The target, a putative TetR family transcriptional regulator from Nocardiaceae, posed a problem of mixed chemistry. Its site ran across several helices, where hydrophobic side chains lay among arginines and carboxylates, so a partner had to cover the nonpolar surface while accommodating the charges.

Target sequence: MAAGPRARLIEHTISTVQQHGVHAAALSELLRRSNTSRNSLYQHFPSGKGELVQTAGRIVARLVYSHVSTMADALQTAPSVQQWLTDLLAFWRAPLEQSDYSAGSFMMAAALDELDPAVQSIAGQAFAEWTARLADGIVATGIERATAVSLAGFLLTTIEGTIVHSRALKSPHPFDQAVTQLTILLNLHLSQR

Starting minibinder, 63 residues: MDDEEIDRLIDRFVPKFEKFLKKFFKSAYKGGGSSKKTTKKILKEYKNFIHEVLDEIDEEDDD

This is the structural model for those sequences.
């Protein structure tokens, strides 16, 4: 039937943080958007907004990890590096385009929440896990591990910057630029393995 | 619900989701698949994953 208050709170927190950031997701606004009482919030999330944002972040982090994990395994069989990068970045490009460039990265928003170290920690853990998983896929192509970790970290850093740039420009062009330049970079390392 | 319970709940749906993704890209790469076609199907499955997790959270609350 209708979703319960915990599920409604989490769902609207994911979308609000992606669109407006963590600090703009005021507790009263989250309650209003989710049609949930303050008492119900504290029953499910005794520590308040921070706990709610952390729960939302864990779900998003696992979704992204599943995509990253799949793409890491797919690198060896991809038709080209360009196609692989296009598909890797599609996780972030597609929602951005669908939202008319208003829905950004949850983890970027969480990373920028300087007032709540626990929320920042969720983002840091997610970035580290995604980097390590991508690096495994790059190592499987024969690239040395230290280089693979550096490439994976750079890929993720570039994706987050690409989202910021695309949102500001209301344009997918930064994604096209990222795919073009990352293709050159990755092919260079593959040629030297 | 604590962090461990949330993680276990989320991880219940991860294998099904990853199996779909692996099968999808394996098939798409053999056929020289399109980026736009891939993006639309993957976005739908991302939304399905979120909804499945949320539905399970509701069921755990009812227990």
């Amino acid at each position: 039937m209708a979703a319960g208050p915990r599920a409604r709170l989490i769902e609207h927190t994911i979308s609000t943080v992606q669109q407006h950031g963590v600090h703009a997701a005021a507790l009263s606004e989250l309650l209003r958007r989710s049609n949930t009482s303050r008492n119900s919030l504290y029953q499910h999330f005794p520590s308040g907004k921070g706990e709610l944002v952390q729960t939302a972040g864990r779900i998003v982090a696992r979704l992204v990890y599943s995509h990253v994990s799949t793409m890491a395994d797919a690198l060896q069989t991809a038709p080209s590096v360009q196609q692989w990068l296009t598909d890797l970045l599609a996780f972030w490009r597609a929602p951005l385009e669908q939202s008319d460039y208003s829905a950004g990265s949850f983890m970027m928003a969480a990373a920028l929440d300087e007032l709540d170290p626990a929320v920042q920690s969720i983002a840091g853990q997610a970035f580290a896990e995604w980097t390590a998983r991508l690096a495994d896929g790059i190592v499987a192509t024969g690239i040395e591990r230290a280089t693979a970790v550096s490439l994976a970290g750079f890929l993720l850093t570039t994706i987050e910057g690409t989202i910021v740039h695309s949102r500001a420009l209301k344009s997918p062009h930064p994604f096209d630029q990222a795919v073009t330049q990352l293709t050159i970079l990755l092919n260079l390392h593959l040629s030297q393995r | 619900m604590d962090d461990e319970e949330i993680d276990r709940l989320i991880d219940r749906f991860v294998p099904k989701f990853e199996k779909f993704l692996k099968k999808f890209f394996k098939s798409a790469y053999k056929g020289g698949g399109s980026s736009k076609k891939t993006t639309k199907k993957i976005l739908k499955e991302y939304k399905n994953f979120i909804h499945e997790v949320l539905d399970e959270i509701d069921e755990e609350d009812d227990d």

The binder laid two helices, joined by a loop, along this site. All structures and outcomes here were computed from models of the interface, not measured. Each step made swaps in the template, the best design so far, and only improvements were carried forward.

## Step 1: F17V and Y46W

Binder Phe17 rested on target Leu63 and Ser66, while binder Tyr46 touched Leu63 and Phe91 and hydrogen-bonded to His67. The F17V/Y46W variant showed far poorer predicted binding. It could not be placed reliably. Shrinking one ring to a short branch and enlarging the other may have spoiled their shared fit around Leu63.

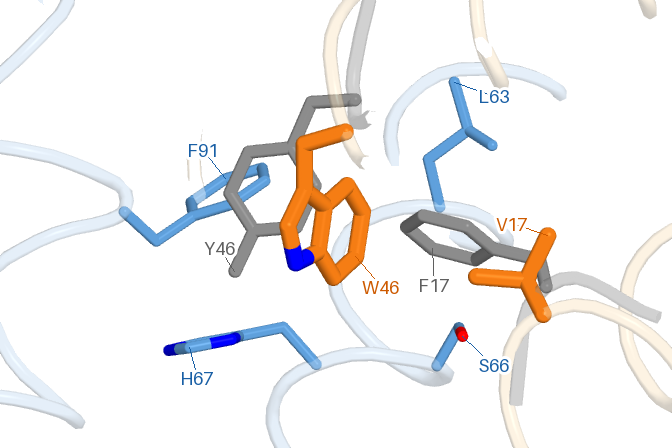
Y46W and F17V beside target Leu63, Ser66, His67 and Phe91, with old side chains gray, new ones orange and target residues blue. Here and below, any dashes link polar atoms that lie close in one sampled model; some don't hold up in repeat predictions, and the text doesn't count them.

## Step 2: D7E, F17Y and L21V

Binder Asp7 paired with target Arg58, while binder Phe17 and Leu21 together covered target Leu63, Ser66 and Thr70. Introduced into the template, D7E, F17Y and L21V produced a loss in predicted binding. The new contacts were uncertain, though an added hydroxyl or a shorter side chain could have disturbed the packing.

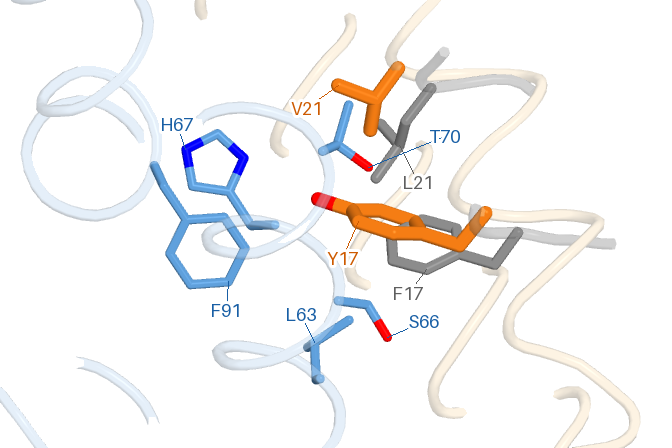
F17Y and L21V near target Leu63, Ser66 and Thr70.

## Step 3: I10K and S35A

Binder Ile10 lay against target Arg58, Ile59 and Arg62, and binder Ser35 hydrogen-bonded to target Gln83. As for I10K with S35A, the design ended up binding far worse in the prediction. No dependable arrangement emerged. A lysine between two arginines would plausibly have been repelled.

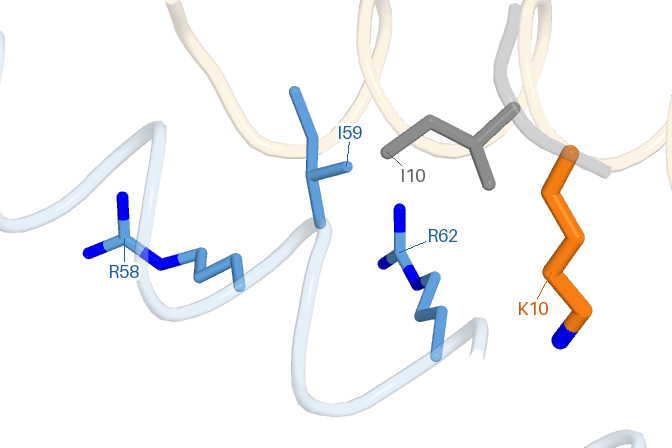
I10K among target Arg58, Ile59 and Arg62.

## Step 4: I10T, F17V and F25M

Along the binder's first helix, Ile10 met target Ile59, Phe17 met target Leu63, and Phe25 met target Thr70, Met71 and Asp87. With I10T, F17V and F25M, predicted affinity went sharply down. The complex was left ill-defined, perhaps because too much nonpolar bulk had been removed at once.

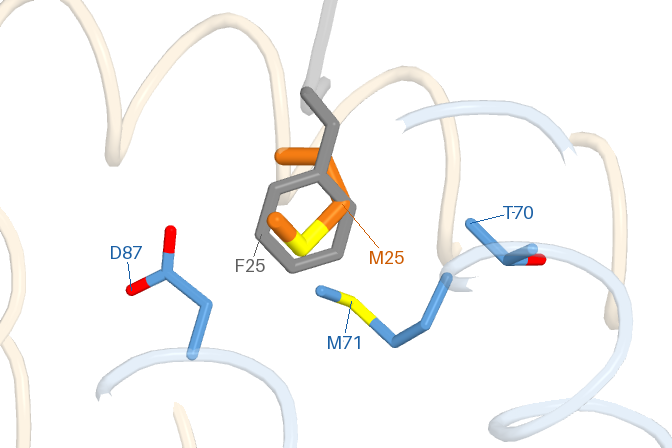
F25M beside target Thr70, Met71 and Asp87.

## Step 5: E18I and F49T

Binder Glu18 hydrogen-bonded to target Ser66, and binder Phe49 leaned on target Leu63. Put simply, E18I and F49T were predicted to make the binder stick far less tightly. The model offered no trustworthy contacts. Isoleucine's side chain cannot hydrogen-bond, and threonine offers a leucine little cover, so either swap might have been responsible.

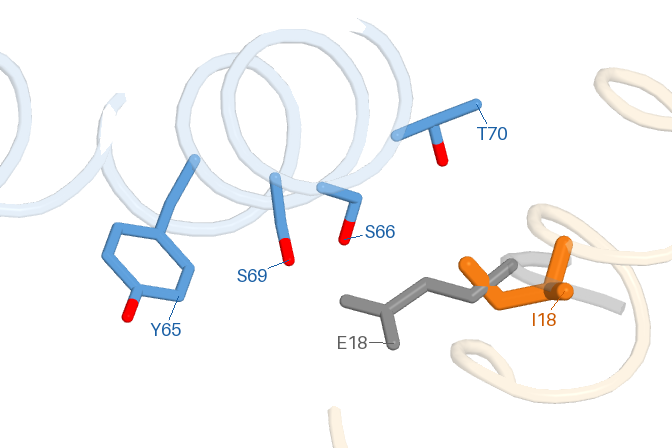
E18I near target Tyr65, Ser66, Ser69 and Thr70.

## Step 6: S35N and T39R

In the binder's loop, Ser35 hydrogen-bonded to target Gln83, while on its second helix Thr39 touched target Ala90 and Ala94. The S35N/T39R variant showed far better predicted binding and became the template.

Asn35 had no lasting partner. Arg39 kept both alanine contacts, lay along target Arg93 and formed a salt bridge with target Glu97, which probably outweighed the nearby like charge, although the swaps were not tested separately. Target Asp87 also traded a hydrogen bond with binder Tyr29 for one with the backbone of binder Ser34, and binder Lys22 lost its bridge to target Asp73.

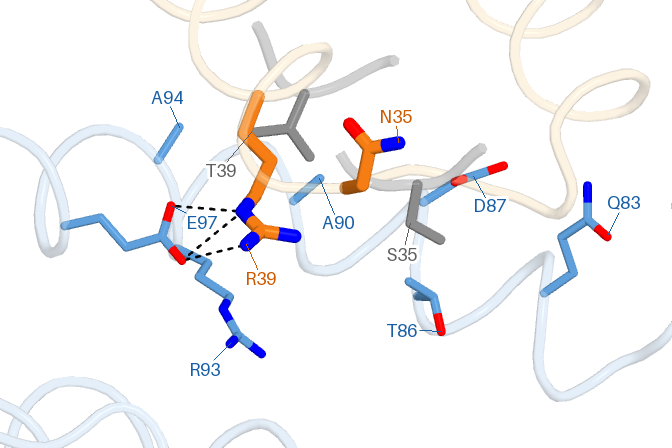
T39R and S35N with target Gln83, Ala90, Arg93, Ala94 and Glu97.

## Step 7: F25L, F49I and H51N

Binder Phe25 now touched target His67, Met71 and Asp87. Binder Phe49 rested on target Leu63, and binder His51 grazed target Glu11. Introduced into the template, F25L, F49I and H51N produced a gain in predicted binding, and all were kept.

Leu25 retained Met71 and Asp87, Ile49 retained Leu63, and Asn51 made no consistent contact. Binder Phe17 and Ile42 newly reached target Phe91, suggesting that the smaller hydrophobic side chains let the helices settle differently.

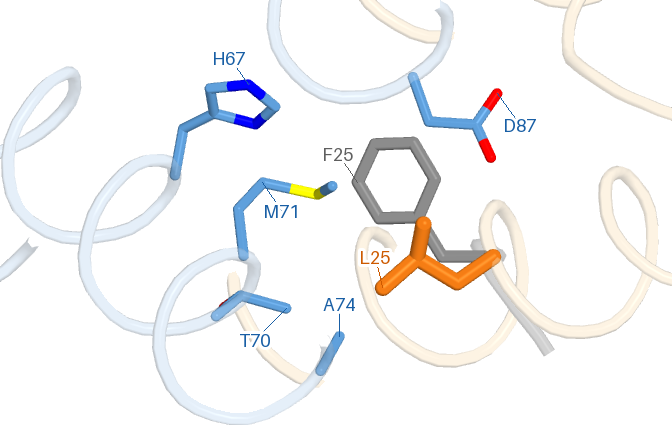
F25L near target His67, Met71 and Asp87.

## Step 8: D58E and D62N

Binder Asp58 hydrogen-bonded to the backbone of target Gly4 and Ala7, whereas binder Asp62 had no regular partner. As for D58E with D62N, the design ended up binding far worse in the model. Glu58 only brushed target Pro5 and His44, and Asn62 remained free. Losing the backbone hydrogen bonds was the likely cost.

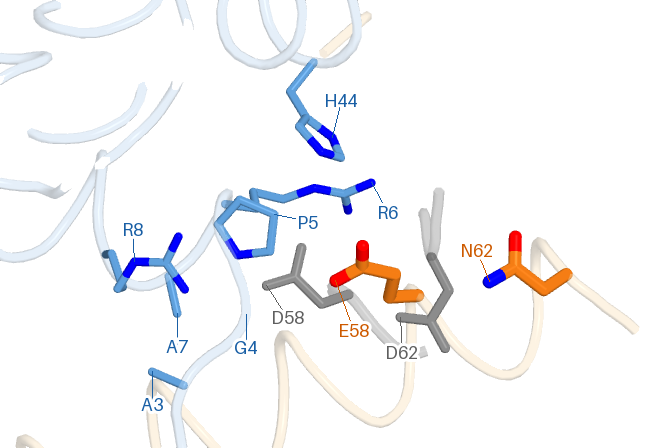
D58E and D62N with target Gly4, Pro5, Ala7 and His44.

## Step 9: F17L, E18K and L54I

Binder Phe17 touched target Leu63, Ser66 and Phe91, binder Glu18 shared Ser66, and binder Leu54 sat on target Ala7, Ile10 and Glu11. For F17L, E18K and L54I together, computed affinity fell steeply. With no credible geometry for the variant, contacts could not explain the loss.

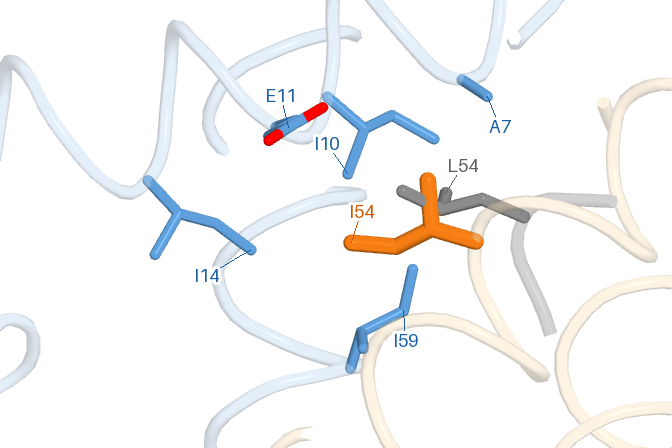
L54I beside target Ala7, Ile10 and Glu11.

## Step 10: E18K and K22Q

Binder Glu18 lay against target Ser66, and binder Lys22 skimmed target Thr70. Put simply, E18K and K22Q were expected to make the binder stick much less tightly. Its position became uncertain. Every variant lacking Glu18 fared badly, hinting that this carboxylate mattered, though it was never changed alone.

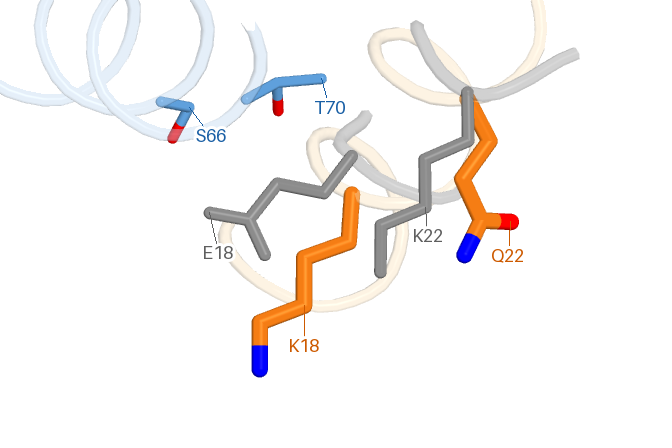
E18K and K22Q near target Ser66 and Thr70, with the variant laid onto the earlier design's pose.

## Step 11: Y29D and D61M

Binder Tyr29 covered target Ala78, Pro79 and Gln83, while binder Asp61 formed a salt bridge with target Arg6. The Y29D/D61M variant showed far poorer predicted binding. It found no convincing placement. Trading a ring for a carboxylate beside a nonpolar loop was probably costly, and the missing ion pair may have contributed.

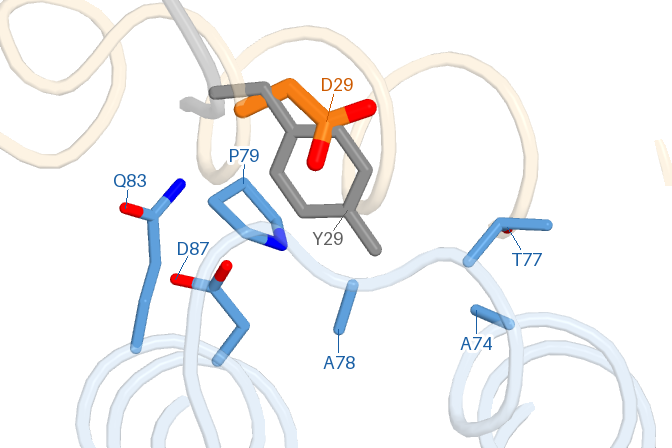
Y29D near target Ala78, Pro79 and Gln83, with the variant laid onto the earlier design's pose.

## Step 12: F17L, D55Q and D58E

Binder Phe17 spanned target Leu63, Ser66 and Phe91, binder Asp55 was unengaged, and binder Asp58 held the target backbone at Gly4 and Ala7. Introduced into the template, F17L, D55Q and D58E produced a large loss in predicted binding.

Leu17 reached only Ser66, Gln55 grazed target Met1 and Ala2, and Glu58 kept the hydrogen bond to Ala7 alone. Binder Ile42 also left Phe91, so poorer cover of the hydrophobic patch was a plausible cause.

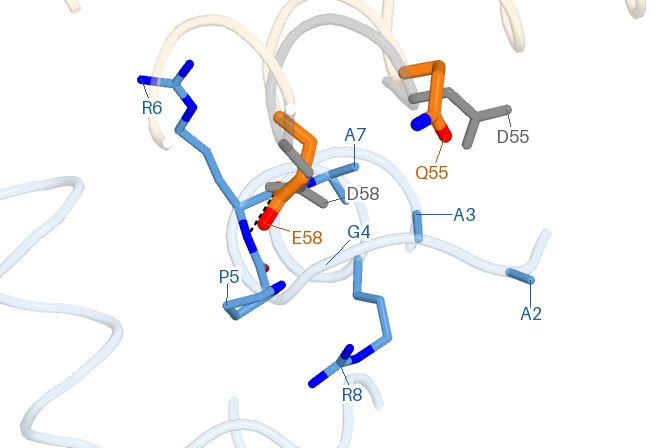
D58E and D55Q near target Ala2, Gly4 and Ala7.

## Step 13: V14Y and K22Y

Binder Val14 rested on target Arg62, and binder Lys22 scarcely reached target Thr70. As for V14Y with K22Y, the design ended up with far worse predicted binding.

The binder shifted. Tyr14 touched target Leu63, Ser66 and Thr70 and hydrogen-bonded to His67, while Tyr22 found no stable partner. Binder Ile10 lost target Ile59, and binder Phe17 lost Leu63. The bulky ring at 14 apparently won its contacts by displacing existing ones.

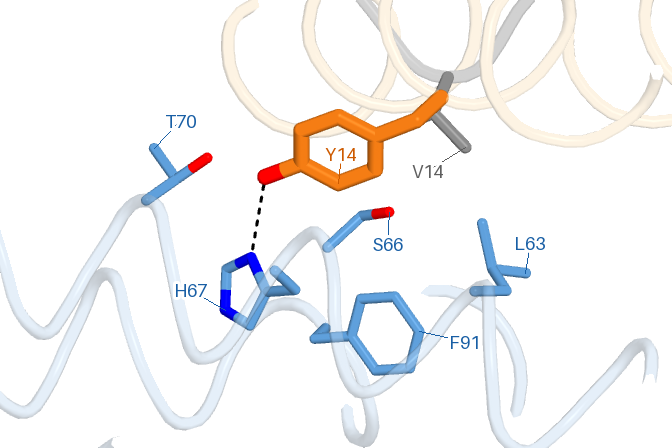
V14Y near target Leu63, Ser66, His67 and Thr70, with the old binder laid onto the new pose.

## Step 14: I10M and R39I

Binder Ile10 touched target Ile59 and Arg62, and binder Arg39 stretched over target Ala90, Arg93 and Ala94 to Glu97. With I10M and R39I, modelled affinity dropped heavily. The resulting structure was too doubtful to read, but isoleucine could not have kept the Glu97 salt bridge, a likely part of the loss.

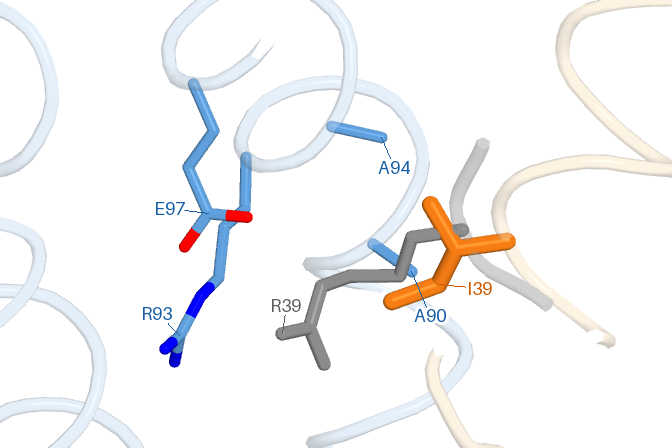
R39I beside target Ala90, Arg93, Ala94 and Glu97.

## Step 15: I10L and I42L

Binder Ile10 still lay on target Ile59 and Arg62, and binder Ile42 on target Phe91. Put simply, I10L and I42L were predicted to make the binder stick more tightly, and both entered the template.

Leu10 kept the same partners, and Leu42 added target Ala90. Binder Met1 gained contacts with target Arg6, Phe45 and Glu51, while contacts with target Gln83 were lost. Moving each side chain's branch outward may have eased the fit without sacrificing hydrophobicity.

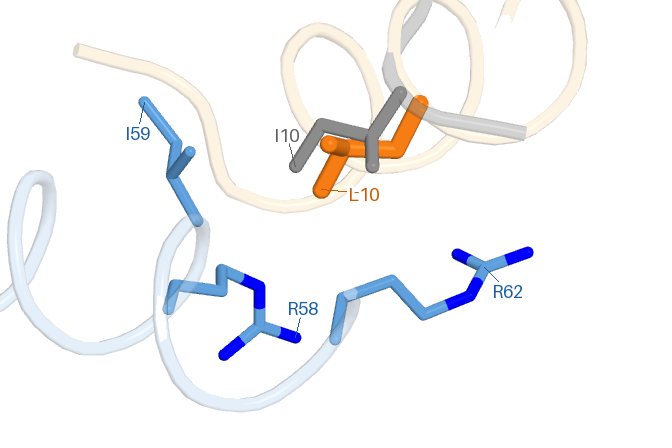
I10L among target Arg58, Ile59 and Arg62.

## Step 16: I50L, D58E and D61A

Binder Ile50 touched target Leu63, binder Asp58 hydrogen-bonded to the target backbone at Gly4, Arg6 and Ala7, and binder Asp61 paired with Arg6. The I50L/D58E/D61A variant showed essentially unchanged predicted binding, so the template stood.

Leu50 added target Ile14, and Glu58 kept the backbone bonds to Arg6 and Ala7. Ala61 gave up the salt bridge, and binder Met1 lost its contacts. Extra nonpolar packing may have offset these losses.

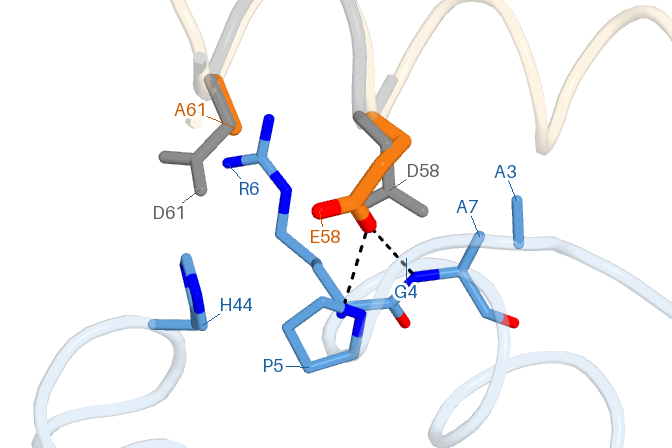
D58E and D61A near target Gly4, Arg6, Ala7 and His44.

## What the site favored

The best design came from step 15. It carried I10L, F25L, S35N, T39R, I42L, F49I and H51N, had a confidently modelled interface, and was predicted to bind far better than the start.

Final sequence: MDDEEIDRLLDRFVPKFEKFLKKFLKSAYKGGGSNKKTRKKLLKEYKNIINEVLDEIDEEDDD

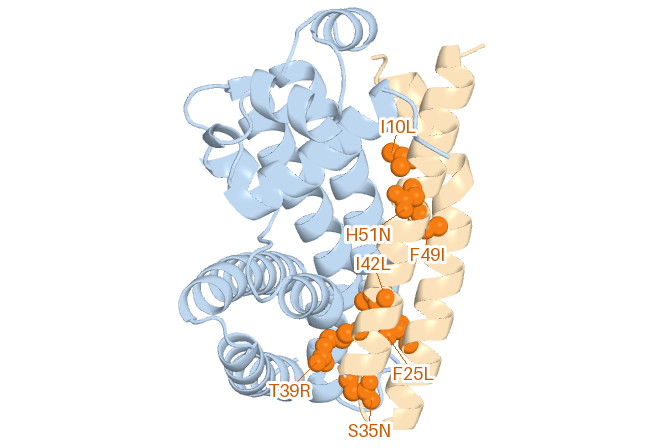
The final complex, with the target pale blue, the binder pale orange and side chains that differ from the start as orange spheres.

The predictions favored a hydrophobic center, with binder Phe17 and Tyr46 over target Leu63 and Phe91. Around it they favored aliphatic side chains on the binder: leucine at 10, 21, 25, 42 and 54, isoleucine at 49 and a compact valine at 14. Binder Tyr29 covered the target loop at Ala78 and Pro79.

At the margins they favored complementary polar groups. Binder Asp3, Asp7 and Asp11 faced target Arg58 and Arg62, binder Glu18 met target Ser66, and binder Arg39 reached target Glu97. Binder Asp58 held the target backbone around Arg6, a role glutamate filled without net loss in only one combination.

Because swaps always came in groups, the cautions remained inferences. The predictions argued against a charged or polar residue at binder position 10, a large ring at 14, replacing Phe17 or Glu18, putting an acid at 29, and giving up Arg39.